The target is the Cyclic-phosphate processing Receiver domain-containing protein.

Target sequence: MTQFKLWIDDMREPPENEPKYTFDNSGWLWCRSTKEAITAIRMYDRSFNAETILIDLDHDSGTYQDEGGDYINILNWLEASGMVDTGYFFHIHSMNPVGVQNMRAIIEHNGWREVK

Starting binder sequence: MSDEEVLKLLKLIAKGTMKAVKEPISEEKFLKKVKFALLYYYLLKKGGLNISDEEFDKILDKAEKEVEMFKDKIYEVYKEEKEKKLKELQ

Backbone model:
Amino acid sequence: MTQFKLWIDDMREPPENEPKYTFDNSGWLWCRSTKEAITAIRMYDRSFNAETILIDLDHDSGTYQDEGGDYINILNWLEASGMVDTGYFFHIHSMNPVGVQNMRAIIEHNGWREVK
Amino acid sequence: MSDEEVLKLLKLIAKGTMKAVKEPISEEKFLKKVKFALLYYYLLKKGGLNISDEEFDKILDKAEKEVEMFKDKIYEVYKEEKEKKLKELQ
Repeated sequence: MTQFKLWIDDMREPPENEPKYTFDNSGWLWCRSTKEAITAIRMYDRSFNAETILIDLDHDSGTYQDEGGDYINILNWLEASGMVDTGYFFHIHSMNPVGVQNMRAIIEHNGWREVK
Repeated sequence: MSDEEVLKLLKLIAKGTMKAVKEPISEEKFLKKVKFALLYYYLLKKGGLNISDEEFDKILDKAEKEVEMFKDKIYEVYKEEKEKKLKELQ
């Protein structure tokens, strides 16, 4: 099973040393802004290169706020787009408890799948 | 890029795609992976993922047309690499 993995964080690197996608999508694609993350999700949606997508997000976009706002806007965009299907998995790695609560509420409201 | 340069790039992508998979994949999945790789290549040339929706659509359309244009040549590479992969699994 092939999974396209997005790591969305302004400062913290993905769990691996050199996170980049490969032809088999074995690595993490690091997105530092909401705008970049949306482009990456559109790549997944339009190409169907992988069977599933994992979206692993922080909340605070820091200095990248001017490029699409905080990362909850990715979830708002996905909700509005109608693109989410059974291939979508979410994880929240933010240490901001209010941000986590707000993002989780969107995920739960839409019946999307959050992984631990 | 000229058509000749695009074809050379697509052959490299096709070969890399088949080498990266653990088991041979279908023709349909192969073409999707080649298109994805070409799309990503063009996005990186434009400075990464921070692009407008309009520019993304243009690049996607270009990638789709180029894969279709050279489909037969790309399939030649697919067939050769599939045979190599099947032998590796013995």

None of these binders has been made or tested; all structures and binding effects are computed predictions.

## Trial 1: Asp57Glu

Asp57, in binder helix 3, forms a salt bridge with target Arg42. Asp57Glu leaves the design a stronger predicted binder and is carried forward. The glutamate pairs with target Arg46 instead, suggesting that a longer acidic side chain suits this pair of arginines.

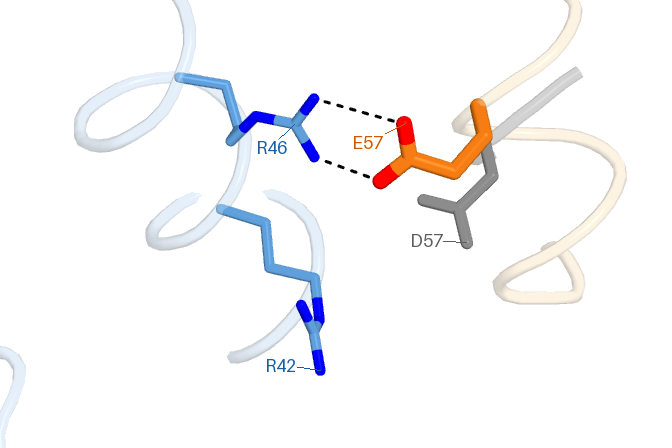
Asp57Glu near target Arg42 and Arg46, with the old side chain gray, the new one orange and target residues blue. The close-ups each come from a single predicted structure, whose polar contacts are dashed; the text counts only contacts that most of the models share.

## Trial 2: Leu39Met and Phe56Leu

Binder Leu39, in helix 2, touches target Met43, while Phe56, in helix 3, lies against target Thr39, Arg42, Met43 and Arg46. The variant's affinity is estimated to be far higher than that of the best design so far, and both mutations are kept. Met39 reaches target Arg46, Leu56 retains target Thr39 and Arg42, and binder Lys33 gains hydrogen bonds to the target's Phe23 backbone and Asn25. The helices may fit better, but neither mutation can be credited alone.

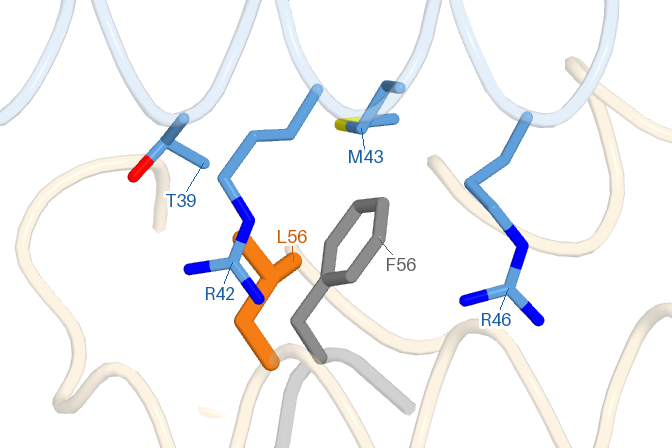
Phe56Leu with target Thr39, Arg42, Met43 and Arg46.

## Trial 3: Met39Val and Asp61Gln

Binder Met39 rests against target Arg46, with which Asp61, in helix 3, forms a salt bridge. Together the mutations greatly weaken the predicted association and are dropped. The complex cannot be modelled reliably, so lost packing and charge pairing at that arginine is only a possible explanation.

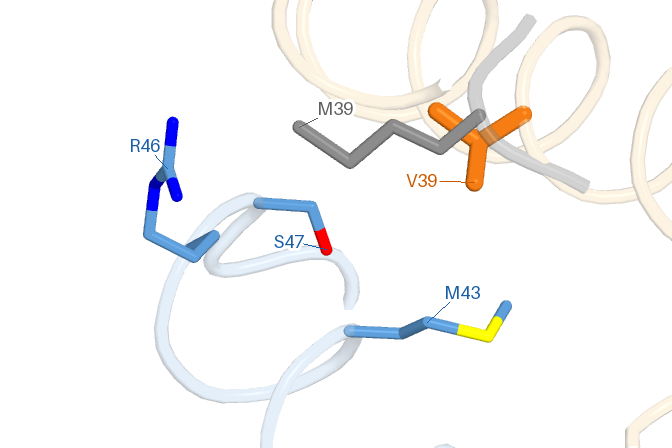
Met39Val with target Met43, Arg46 and Ser47.

## Trial 4: Lys33Gln and Phe36Leu

In binder helix 2, Lys33 hydrogen-bonds to target Asn25 and the backbone of Phe23 and Asn49, while Phe36 sits among target Phe4, Tyr21, Met43, Ser47 and Asn49. When both mutations are introduced, predicted binding declines sharply, and neither is kept. Gln33 only grazes target Thr2, and Leu36 retains just target Met43 and Ser47. Either loss could contribute.

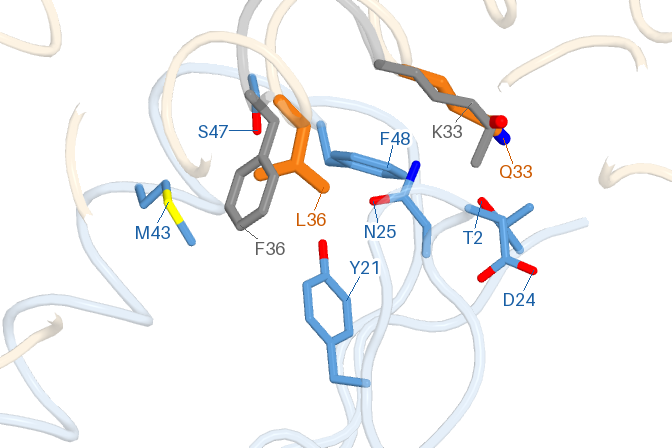
Phe36Leu and Lys33Gln with target Thr2, Tyr21, Asn25, Met43 and Ser47.

## Trial 5: Asn50Met and Glu64Asp

Binder loop residue Asn50 hydrogen-bonds to target Glu67, and Glu64, in helix 3, pairs with target Arg46. The mutations leave a much weaker predicted binder and are discarded. Met50 lies against target Lys35, Glu36 and Glu67, Asp64 keeps the salt bridge, and binder Lys33 loses its bonds to the target backbone. Methionine may suit its charged surroundings poorly, though its effect is not isolated.

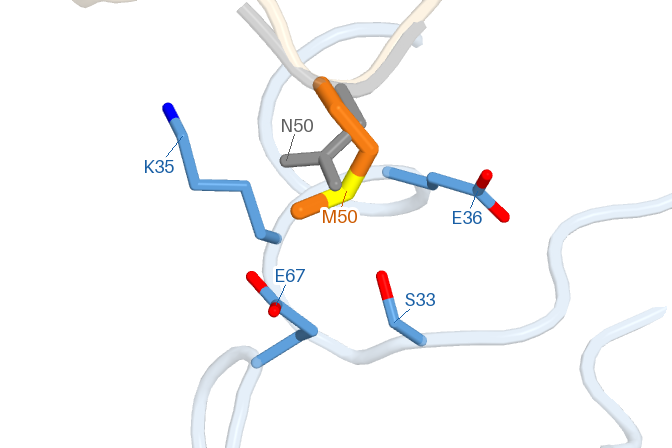
Asn50Met with target Ser33, Lys35, Glu36 and Glu67.

## Trial 6: Ala37Asn

Ala37, in binder helix 2, touches target Phe23. The variant's estimated affinity is higher than that of the best design so far, and Ala37Asn is kept. Asn37 preserves that contact and hydrogen-bonds to the target's Phe23 backbone and Asn25, while binder Lys33 shifts to the backbone of target Asp24. The wider polar network probably holds this target loop better.

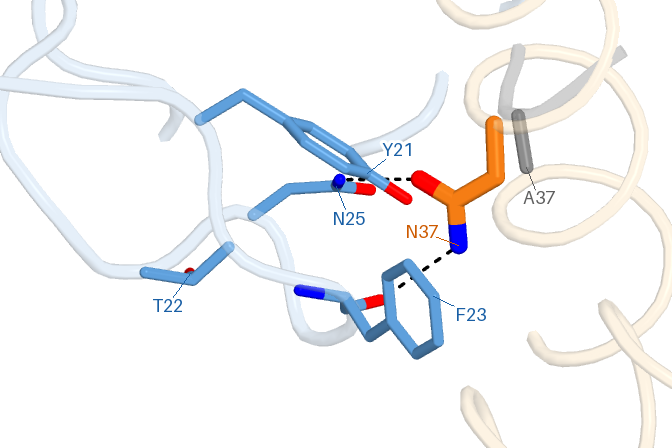
Ala37Asn with target Tyr21, Thr22, Phe23 and Asn25.

## Trial 7: Lys32Ala

Lys32, in binder helix 2, lies against target Phe48. Lys32Ala greatly weakens the modelled association and is rejected. Alanine loses that contact and only brushes target Ser47, suggesting that lysine's long hydrocarbon stem usefully covers the aromatic ring.

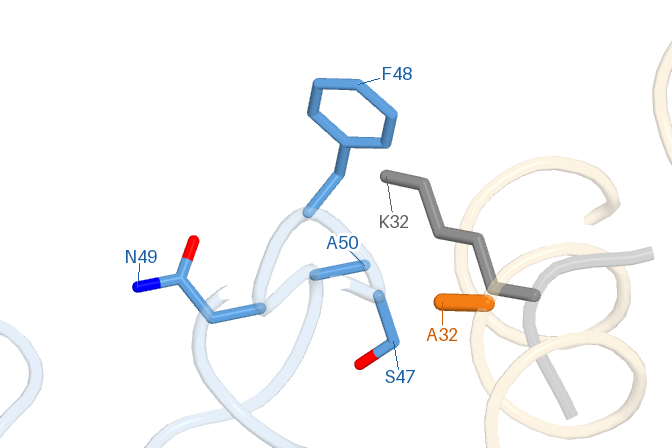
Lys32Ala with target Ser47, Phe48, Asn49 and Ala50.

## Trial 8: Leu60Val

Leu60, in binder helix 3, contacts target Met43 and Arg46. With Leu60Val in the best design so far, computed binding declines steeply, so leucine stays. Valine touches only the arginine and is probably too short to reach the methionine. Binder Met39 also loses contact with target Arg46.

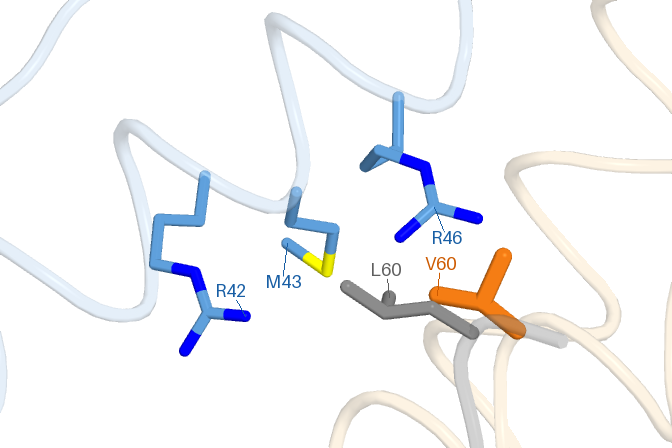
Leu60Val with target Arg42, Met43 and Arg46.

## Trial 9: Leu43Val

Leu43, in binder helix 2, meets target Thr39 and Met43. Leu43Val yields a stronger predicted binder and is carried forward. Valine scarcely reaches either residue, so its own contacts do not explain the gain. It may give the adjoining binder loop room to settle, since Asn50 now rests against target Glu67 and Ile51 against target Thr39.

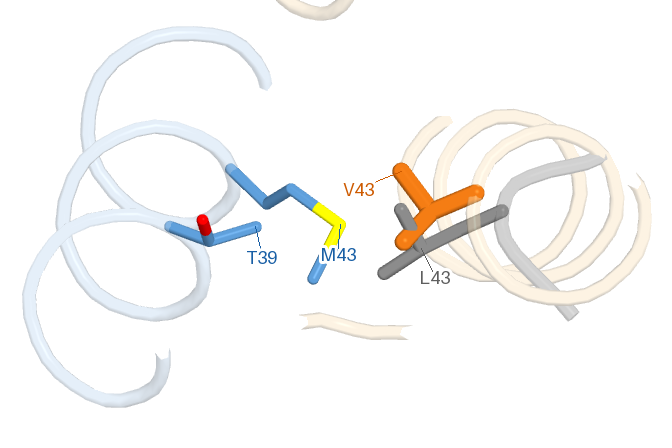
Leu43Val with target Thr39 and Met43.

## Trial 10: Val21Lys

Val21, in a binder loop, touches target Asp24. The variant's affinity is estimated to be lower than that of the best design so far, and valine stays. Lys21 hydrogen-bonds to target Thr2, but binder Ala20, Lys33 and Phe36 lose packing along the target loop from Phe23 to Asn25, which may outweigh the new bond.

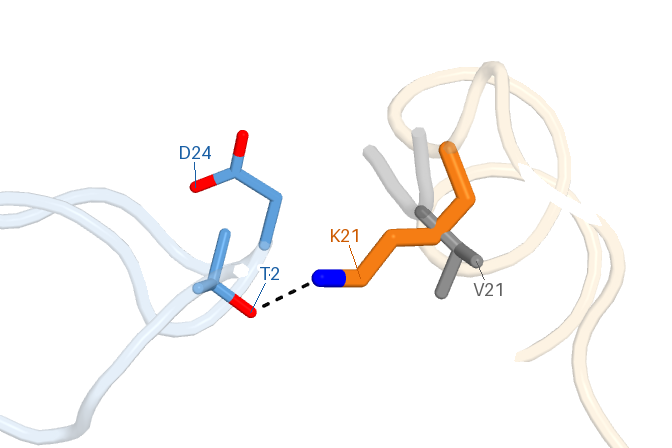
Val21Lys with target Thr2 and Asp24, the old binder overlaid on the new pose.

## Trial 11: Leu60Phe

Binder Leu60 now contacts target Arg42, Met43 and Arg46. Leu60Phe does not appreciably alter the predicted association and is not adopted. The ring meets the same residues. Taken with Leu60Val, this suggests that sufficient reach matters and further bulk adds little.

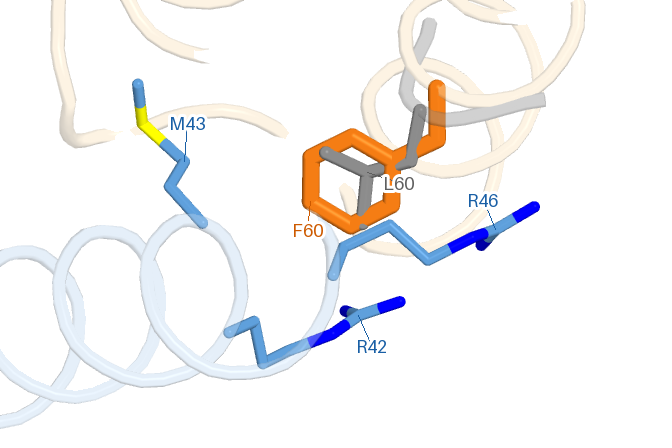
Leu60Phe with target Arg42, Met43 and Arg46.

## Trial 12: Leu49Asn

Binder loop residue Leu49 touches target Glu36 and Thr39, and its backbone hydrogen-bonds to the latter. When Leu49Asn is introduced, predicted binding holds steady, and leucine is retained. Asn49 hydrogen-bonds to target Glu36 and Glu67 and, through its backbone, Lys35. Binder Asn50 loses its hold on target Glu67, so gains and losses may cancel.

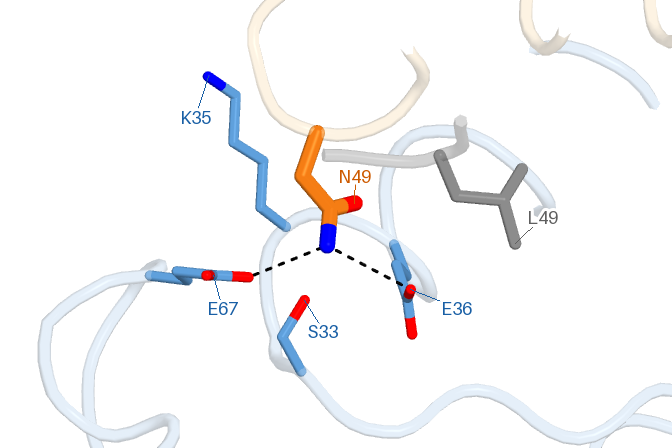
Leu49Asn with target Ser33, Lys35, Glu36 and Glu67, the old binder overlaid on the new pose.

## Trial 13: Val43His and Leu56Gln

Binder Val43 skims target Thr39 and Met43, while Leu56 contacts target Thr39 and Arg42. The pair leaves a weaker predicted binder and is dropped. His43 meets target Met43, and Gln56 hydrogen-bonds to target Arg42 and the Thr39 backbone. Binder Lys29, however, loses its salt bridge to target Glu51, and binder Lys33 loses contacts too, so local gains may come at a cost elsewhere.

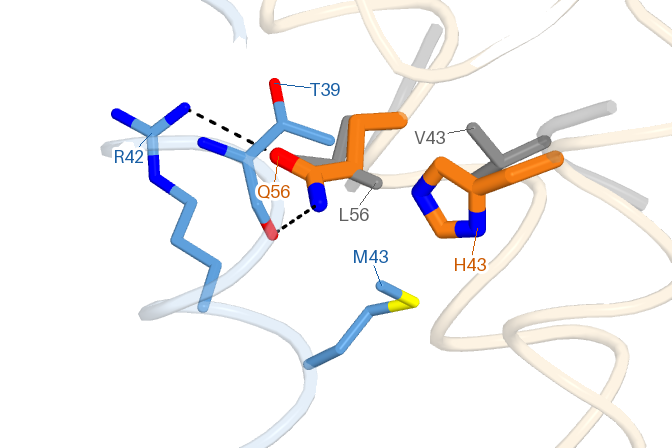
Leu56Gln and Val43His with target Thr39, Arg42 and Met43.

## Trial 14: Tyr40Ile

Tyr40, in binder helix 2, spans target Tyr21, Leu29 and Met43. The variant's estimated affinity is far below that of the best design so far, and tyrosine stays. Isoleucine reaches only the methionine, probably leaving exposed a hydrophobic surface that the ring covers.

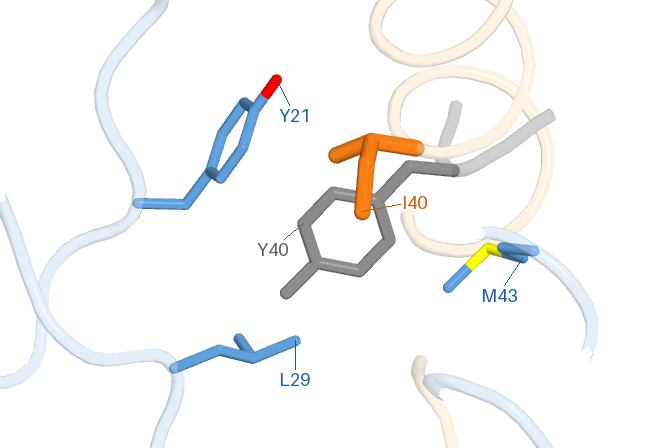
Tyr40Ile with target Tyr21, Leu29 and Met43.

## Trial 15: Phe36Val and Leu49Glu

Binder Phe36 contacts target Phe4, Asn25, Met43, Ser47 and Asn49, and binder Leu49 contacts target Glu36 and Thr39. The mutations severely weaken the computed association and are rejected. No dependable arrangement of the complex emerges. Lost aromatic packing and repulsion from target Glu36 are both plausible causes and cannot be separated.

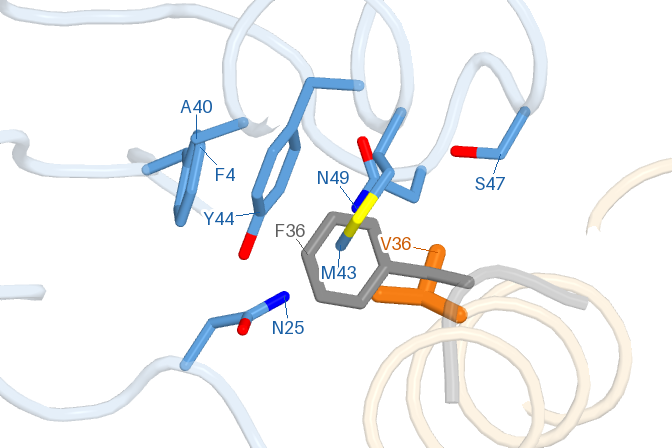
Phe36Val with target Phe4, Asn25, Met43, Ser47 and Asn49.

## Trial 16: Ile51Thr

Binder loop residue Ile51 touches target Thr39 and hydrogen-bonds through its backbone to target Lys35. With Ile51Thr, predicted binding holds about steady, and the mutation is not adopted. The backbone bond survives while the packing disappears, suggesting that this side chain contributes little.

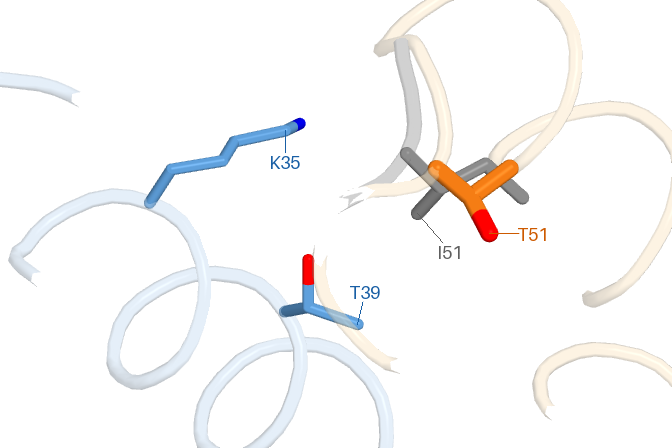
Ile51Thr with target Lys35 and Thr39.

## Trial 17: Lys33Glu

Binder Lys33 lies against target Asp24 and hydrogen-bonds to the target backbone there and at Asn49. Lys33Glu gives a weaker predicted binder and is discarded. Glutamate hardly reaches target Tyr21 and Asn49, and binder Asn37 loses its hydrogen bonds too. A carboxylate cannot donate to backbone carbonyls and may be repelled by target Asp24, which would explain the decline.

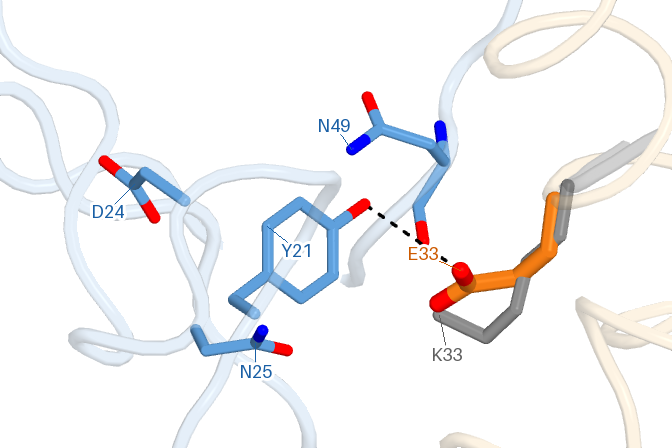
Lys33Glu with target Tyr21, Asp24, Asn25 and Asn49.

## Trial 18: Phe36Ile

Binder Phe36, surrounded by target Phe4, Asn25, Met43, Ser47 and Asn49, now changes alone. Affinity is estimated to be lower than that of the best design so far, and phenylalanine stays. Isoleucine loses the asparagines while keeping the other partners, suggesting that the ring's breadth matters as well as its hydrophobicity.

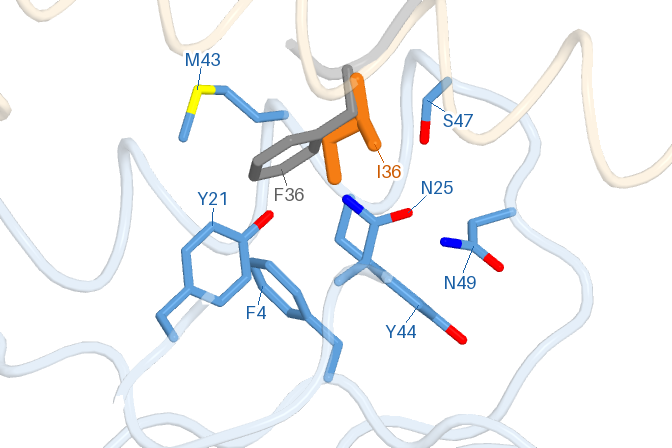
Phe36Ile with target Phe4, Asn25, Met43, Ser47 and Asn49.

## Trial 19: Met39Phe

Binder Met39 rests against target Met43 and Arg46. Met39Phe leaves the modelled association essentially unaltered and is not kept. The ring also reaches target Ser47, but binder Phe36 loses that residue and binder Leu60 loses target Met43, so the extra bulk seems merely to redistribute packing.

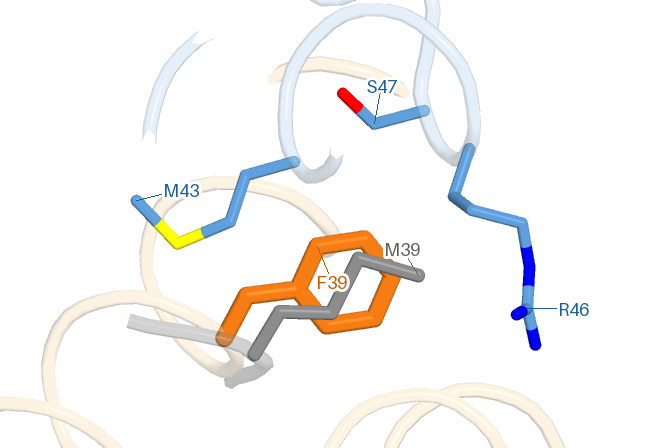
Met39Phe with target Met43, Arg46 and Ser47.

## Final design and target preferences

The best design overall comes from trial 9, combines Ala37Asn, Leu39Met, Leu43Val, Phe56Leu and Asp57Glu, and is predicted to bind far better than the start, with a confidently modelled interface.

Final binder sequence: MSDEEVLKLLKLIAKGTMKAVKEPISEEKFLKKVKFNLMYYYVLKKGGLNISDEELEKILDKAEKEVEMFKDKIYEVYKEEKEKKLKELQ

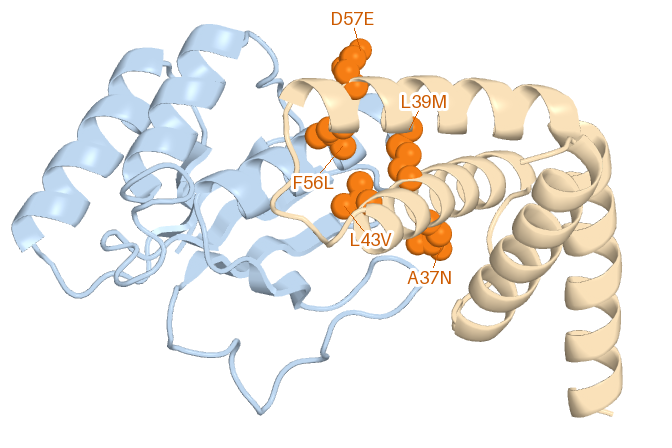
The final complex, with the target pale blue, the binder pale orange and side chains that differ from the start as orange spheres.

The predictions favor a binder that covers the surface around target Met43, using aromatic rings at binder positions 36 and 40, leucine or phenylalanine at 60, and methionine or phenylalanine at 39. Valine is preferred to leucine at 43, while leucine at 56 is supported only by paired mutations. The long side chain of binder Lys32 appears to be needed against target Phe48.

Around this core, they favor hydrogen-bond donors at binder Lys33 and Asn37, facing the target loop from Phe23 to Asn25, and acidic residues along helix 3, notably Glu57, facing target Arg42 and Arg46. Binder loop positions 49 and 51 tolerate the neutral polar residues tried. The predictions argue against shortening 32 or 60, removing the rings at 36 or 40, reversing the charge at 33 and placing lysine at 21.